Biochemist: The target is a cadherin domain of mouse protocadherin beta-6: IRYSIPEETESGYLVAHLAKDLGFRVGELATRRARIHHRGNKELLQLDVETGNLLLKEKPDREALCGATEPCVLHFQIILENPVQFFQTELQLTDINDHSPEF

The starting design is a 75-residue minibinder: SSPAEIRAAKASKRRVKRRLARLLEEGDLANEIEIALLKRQIIQLEEIIERYERELAAEEARGHHGGGSRAAAAQ

A model of the two together, with the target as the first chain:
Amino acid sequence: IRYSIPEETESGYLVAHLAKDLGFRVGELATRRARIHHRGNKELLQLDVETGNLLLKEKPDREALCGATEPCVLHFQIILENPVQFFQTELQLTDINDHSPEF
Amino acid sequence: SSPAEIRAAKASKRRVKRRLARLLEEGDLANEIEIALLKRQIIQLEEIIERYERELAAEEARGHHGGGSRAAAAQ
């Protein structure tokens, strides 16, 4: 699943109703120890297991995260246990002007 | 964590390792992304299994050592 937010989006933004999108009950996320993992040590996204919502934890810095790369797509992994399952989630950061300048 | 959870996690790891081995034997460049994903999943499964084994050992140390001693003492 790929979600999309504008760059410069403020922290606390509701990115997605992740439990609904993945077809899980909200209580299931807590019971199965659901968590989000990013390969880098950036804590950009937070999974709220009580609501099933995916929230923006920090304002993204597109240049630091993607440099000049287009599209700016970040990869996250959702991990559940009992049984162990992996889901890949992508977050695209879009240009505020709807036009990304060429370098 | 229970022995059943550990067995299930190990079975999942074996399944991922078998798929990775098949993709590596094929040598198809189109599989590079999936190969990287599977390698990451194996690492995460190893970490989960290790945690489960530590938790079970700690539970057994508190319960089985104490429980074993209790059972022996009660006999």

Where on the target does it sit?

Structural biologist: On a set of strands and their neighbouring loops. The target offers hydrophobic Ile79, Val84 and Phe86, along with polar and charged residues, and the binder meets them mainly with its second helix. All structures and binding outcomes here are computed predictions, with no experimental measurement behind them.

Biochemist: Call the best design so far the template, and compare each mutant with it. What does changing binder Leu37 to His do?

Structural biologist: Leu37, in the second helix, only grazes target Gln88. The mutant is predicted to bind about as well, so the template stays. Histidine rests more fully against Gln88, with no evident benefit.

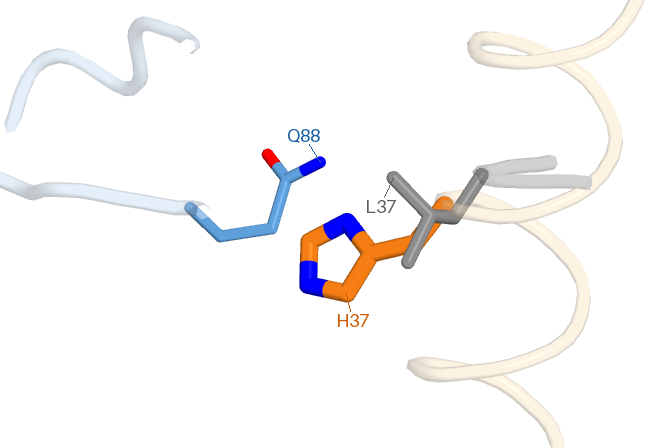
Binder Leu37 to His, with the old side chain gray, the new one orange and target Gln88 blue. Dashes in these pictures mark polar contacts in a single prediction; the text follows the consensus of the predictions, so the two can differ.

Biochemist: And binder Glu5 to Leu?

Structural biologist: Glu5 reaches from the first helix to hydrogen-bond with target Asn82. With leucine, the design is predicted to bind far worse. It has no reliable placement on the target, possibly because a nonpolar side chain suits that polar loop residue poorly.

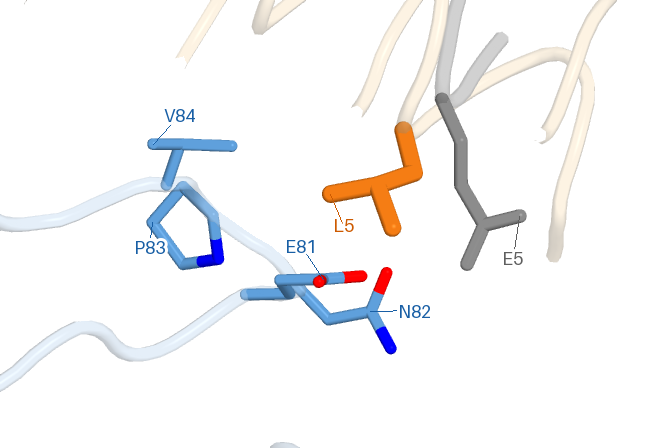
Binder Glu5 to Leu, overlaid on the template's pose, near target Glu81, Asn82, Pro83 and Val84.

Biochemist: What about Gln41 to Phe, in the binder's second helix?

Structural biologist: Gln41 lies against target Phe86. This mutant is predicted to bind worse. Pairing two aromatic rings sounds attractive, but the modelled complex is too uncertain to show any such contact. The rigid ring may not fit where glutamine does.

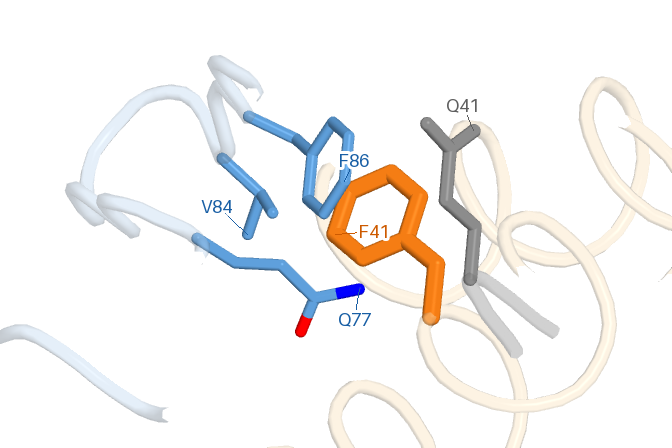
Binder Gln41 to Phe, with target Gln77, Val84 and Phe86.

Biochemist: Suppose binder Gln44 to Ile comes with Tyr52 to Trp.

Structural biologist: Both are in the second helix. Gln44 hydrogen-bonds to target Gln77 and touches Phe86, while Tyr52 leans on target Glu81 and hydrogen-bonds to it. Predicted binding is essentially unchanged, and neither change is kept. Ile44 meets target His37, Ile79 and Phe86, and Trp52 holds target Glu81 while adding Val84. Binder Leu37 and Arg40 also gain contacts, but binder Glu55 loses its salt bridge to target Arg33. Gains and losses may cancel.

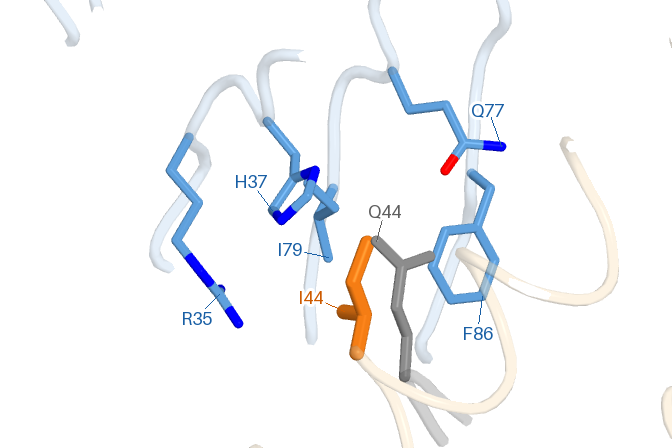
Binder Gln44 to Ile, among target Arg35, His37, Gln77, Ile79 and Phe86.

Biochemist: How about binder Leu37 to Tyr with Gln44 to Lys?

Structural biologist: Leu37 skims target Gln88, and Gln44 engages target Gln77 and Phe86. The double mutant is predicted to bind worse, and its position is uncertain. Lysine's charge might be unwelcome near target Ile79 and Phe86, but the bulky tyrosine could also be responsible.

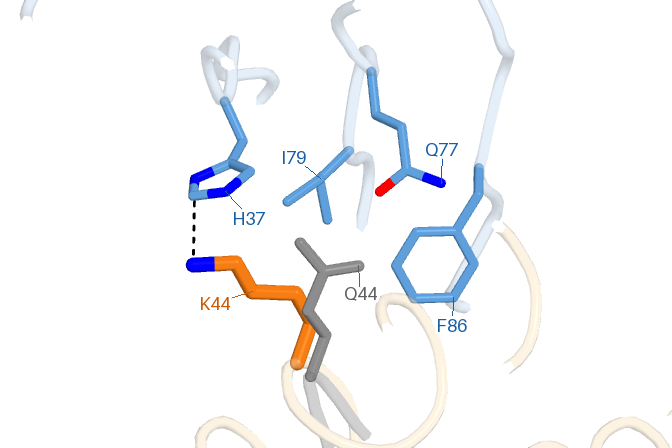
Binder Gln44 to Lys, with target His37, Gln77, Ile79 and Phe86.

Biochemist: What happens with binder Glu5 to His?

Structural biologist: Glutamate's partner is target Asn82. The prediction is for similar binding, so Glu5 stays. Histidine preserves the hydrogen bond and nestles against Asn82, while binder Ile33 and Arg40 pick up target His75 and His37, respectively. A negative charge seems dispensable at this position.

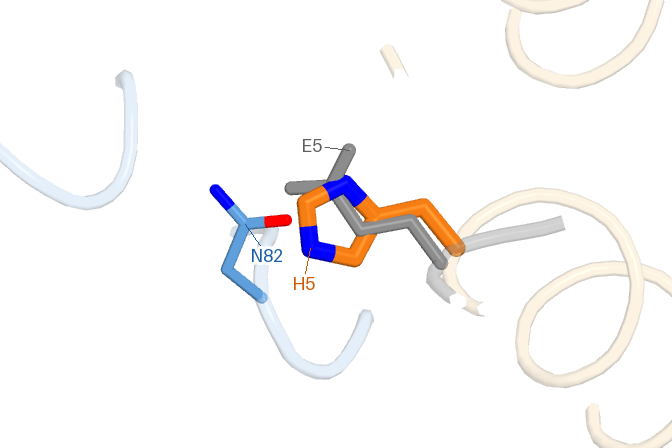
Binder Glu5 to His, beside target Asn82.

Biochemist: And Ala9 to Leu, also in the binder's first helix?

Structural biologist: Ala9 has no consistent contact with the target. This one is predicted to bind neither better nor worse, and is set aside. Leucine reaches target Val84, but the binder sits differently, so this is more than one contact added to a fixed interface.

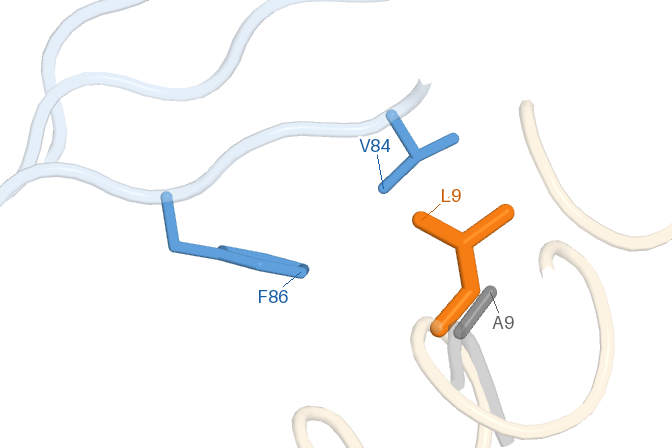
Binder Ala9 to Leu, with the template overlaid on the new pose, near target Val84 and Phe86.

Biochemist: Take binder Arg51 to Phe together with Tyr52 to Lys.

Structural biologist: Arg51, in the second helix, forms a salt bridge with target Glu81, though it lies near the like charges of target Arg33 and Arg35. Tyr52 hydrogen-bonds to the same glutamate. The mutant is predicted to bind much worse, and no dependable arrangement emerges. Replacing both polar partners of Glu81 is a plausible cause, though their shares can't be separated.

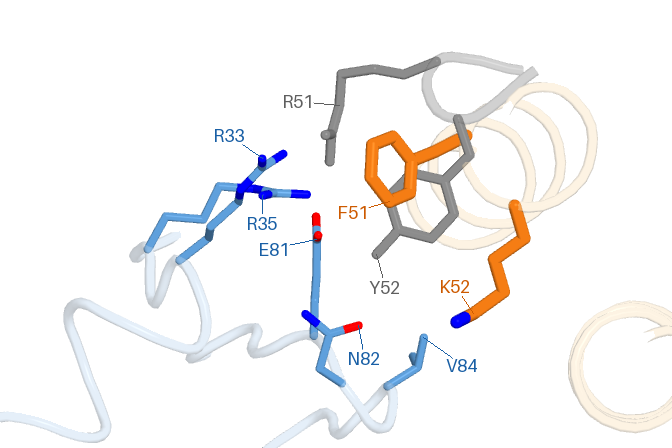
Binder Arg51 to Phe and Tyr52 to Lys, with target Arg33, Arg35, Glu81, Asn82 and Val84.

Biochemist: What of binder Glu5 to Asp plus Leu45 to Met?

Structural biologist: Glu5 bonds to target Asn82, and Leu45, in the second helix, covers target Val84 and Phe86. Worse binding is predicted, without a trustworthy picture of the contacts. Aspartate may be too short, methionine may fit less snugly, or both.

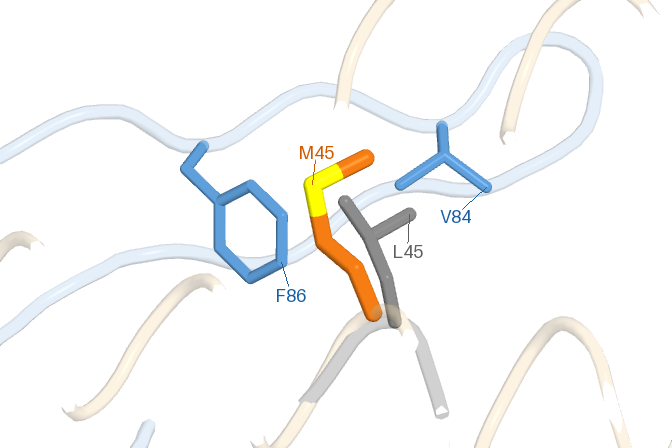
Binder Leu45 to Met, beside target Val84 and Phe86.

Biochemist: And binder Arg51 to Tyr alone?

Structural biologist: Arg51 pairs with target Glu81, close to two target arginines. The tyrosine version is predicted to bind far worse and cannot be placed with confidence. I infer that the salt bridge is worth more than any relief from the nearby repulsion.

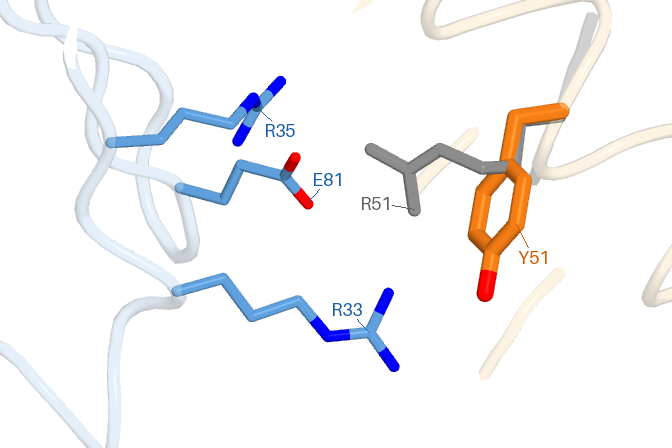
Binder Arg51 to Tyr, overlaid on the template's pose, with target Arg33, Arg35 and Glu81.

Biochemist: How does binder Leu37 to Asn fare with Gln44 to Ile?

Structural biologist: Leu37 brushes target Gln88, and Gln44 contacts target Gln77 and Phe86. This mutant is predicted to bind better and becomes the template. Asn37 hydrogen-bonds to Gln88, and Ile44 fits against target His37, Ile79 and Phe86, although the bridge from binder Glu55 to target Arg33 goes. Each new side chain seems to match its surroundings, one polar and one largely hydrophobic. Neither gets sole credit, particularly as Ile44 brings no net gain alongside Trp52.

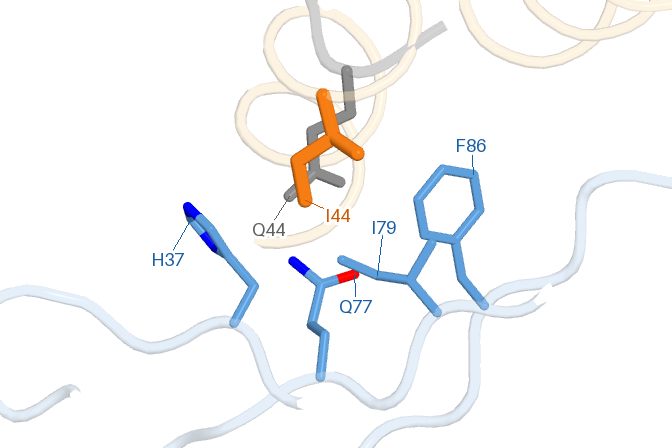
Binder Gln44 to Ile, with target His37, Gln77, Ile79 and Phe86.

Biochemist: On that template, what does binder Ala36 to Glu do?

Structural biologist: Ala36, in the second helix, makes no lasting target contact. With glutamate the design is predicted to bind better, so Glu36 is carried forward. It only just reaches target Arg39, but opposite charges attract at a distance, which may explain the gain.

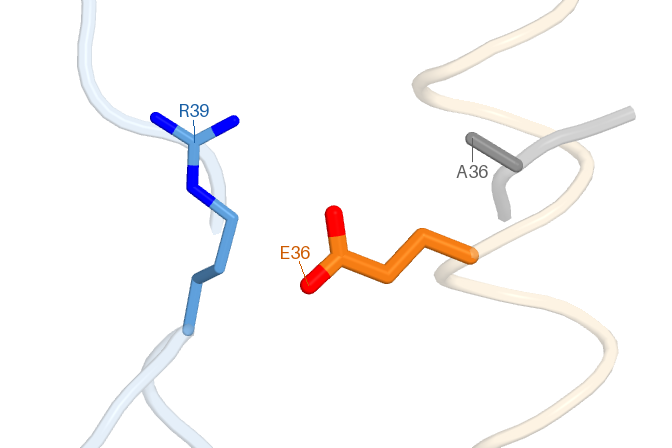
Binder Ala36 to Glu, near target Arg39.

Biochemist: And binder Gln41 to Asn?

Structural biologist: In this template, Gln41 hydrogen-bonds to target Gln77 and rests on Phe86. The shorter amide is predicted to bind worse. Both contacts survive, but binder Ile33 leaves target His75, and binder Asn37 loses its hydrogen bond to target Gln88. Perhaps the helix shifts to make up for the shorter reach.

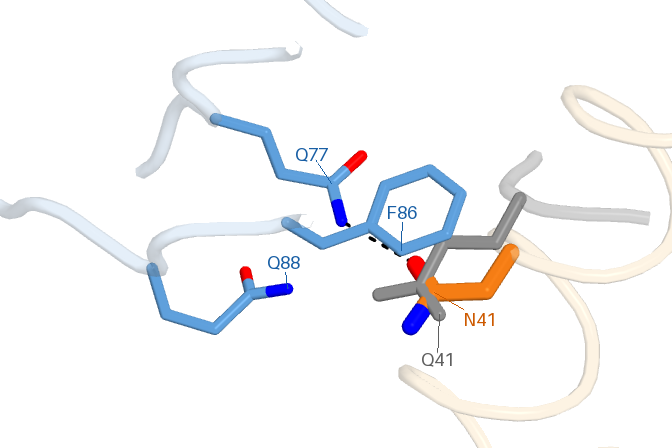
Binder Gln41 to Asn, with target Gln77, Phe86 and Gln88.

Biochemist: What does binder Leu45 to Met do by itself?

Structural biologist: Leu45 still sits on target Val84 and Phe86. Predicted binding is far worse. Methionine touches the same pair, and binder Ile33 parts from target His75, which hardly explains so large a drop. Leucine's branched shape may matter.

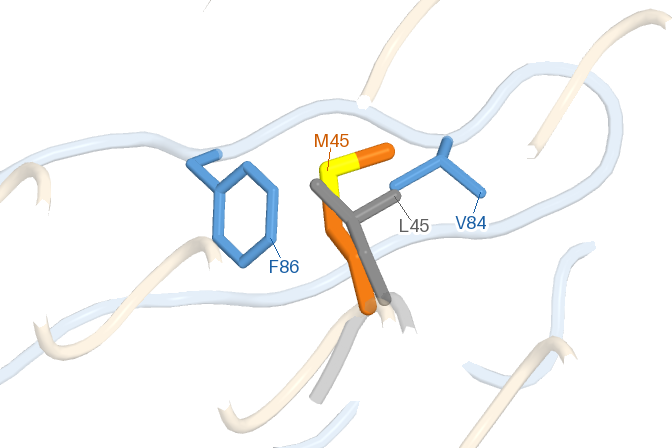
Binder Leu45 to Met, with target Val84 and Phe86.

Biochemist: How about binder Glu5 to Phe?

Structural biologist: Glu5 now makes only glancing contact with target Asn82. Even so, the mutant is predicted to bind much worse, with no well-defined placement. Taken with leucine and histidine, this suggests the position needs a polar side chain.

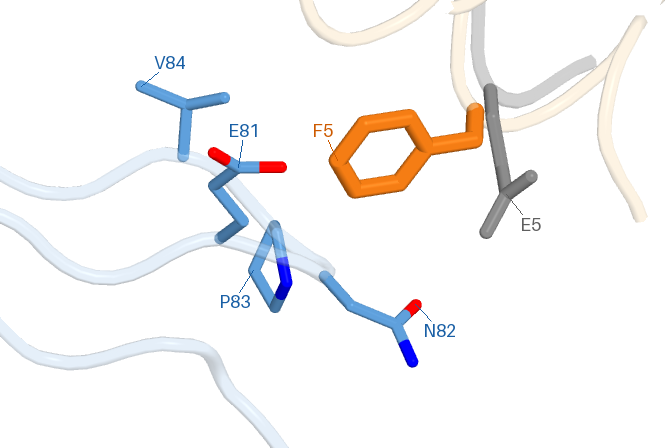
Binder Glu5 to Phe, overlaid on the template's pose, near target Glu81, Asn82, Pro83 and Val84.

Biochemist: And binder Arg40 to Asp?

Structural biologist: Arg40, in the second helix, lies against target His37, and in the starting design it is close to target Arg39. The mutant is predicted to bind better and becomes the template. Asp40 keeps the His37 contact and forms a salt bridge with Arg39. That charge pairing probably outweighs binder Asn37 losing its contacts with target Gln88.

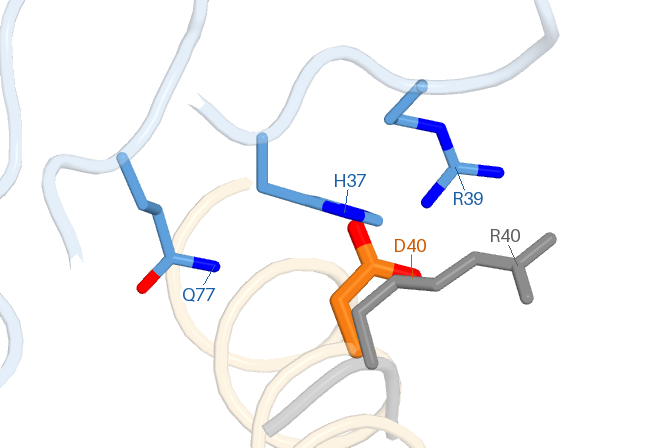
Binder Arg40 to Asp, with target His37, Arg39 and Gln77.

Biochemist: Which design is best overall?

Structural biologist: The one combining Ala36 to Glu, Leu37 to Asn, Arg40 to Asp and Gln44 to Ile. It is predicted to bind far better than the start, with a confidently modelled interface: SSPAEIRAAKASKRRVKRRLARLLEEGDLANEIEIENLKDQIIILEEIIERYERELAAEEARGHHGGGSRAAAAQ

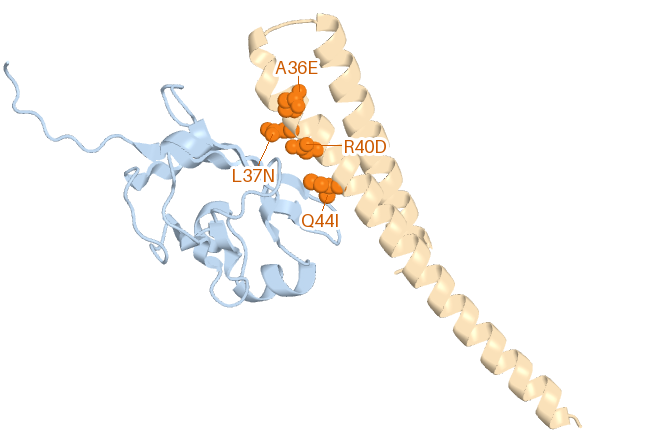
The whole final complex, with the target pale blue, the binder pale orange and side chains that differ from the start as orange spheres.

Biochemist: So what does this target want from a binder?

Structural biologist: The predictions favor a helix with a hydrophobic centre and polar flanks. Branched binder residues Ile44, Leu45 and Ile48 together cover target Ile79, Val84 and Phe86. On one side, acidic binder Glu36 and Asp40 face target Arg39, the amides Asn37 and Gln41 meet target Gln77, the former through a backbone hydrogen bond, and binder Ile33 rests on target His75. On the other, binder Arg51 and Tyr52 hold target Glu81.

They also favor glutamate or histidine at binder position 5, and disfavor leucine or phenylalanine there. Other things they argue against are an aromatic ring in place of Arg51, a shorter or aromatic residue at 41, and methionine at 45, however conservative that change looks.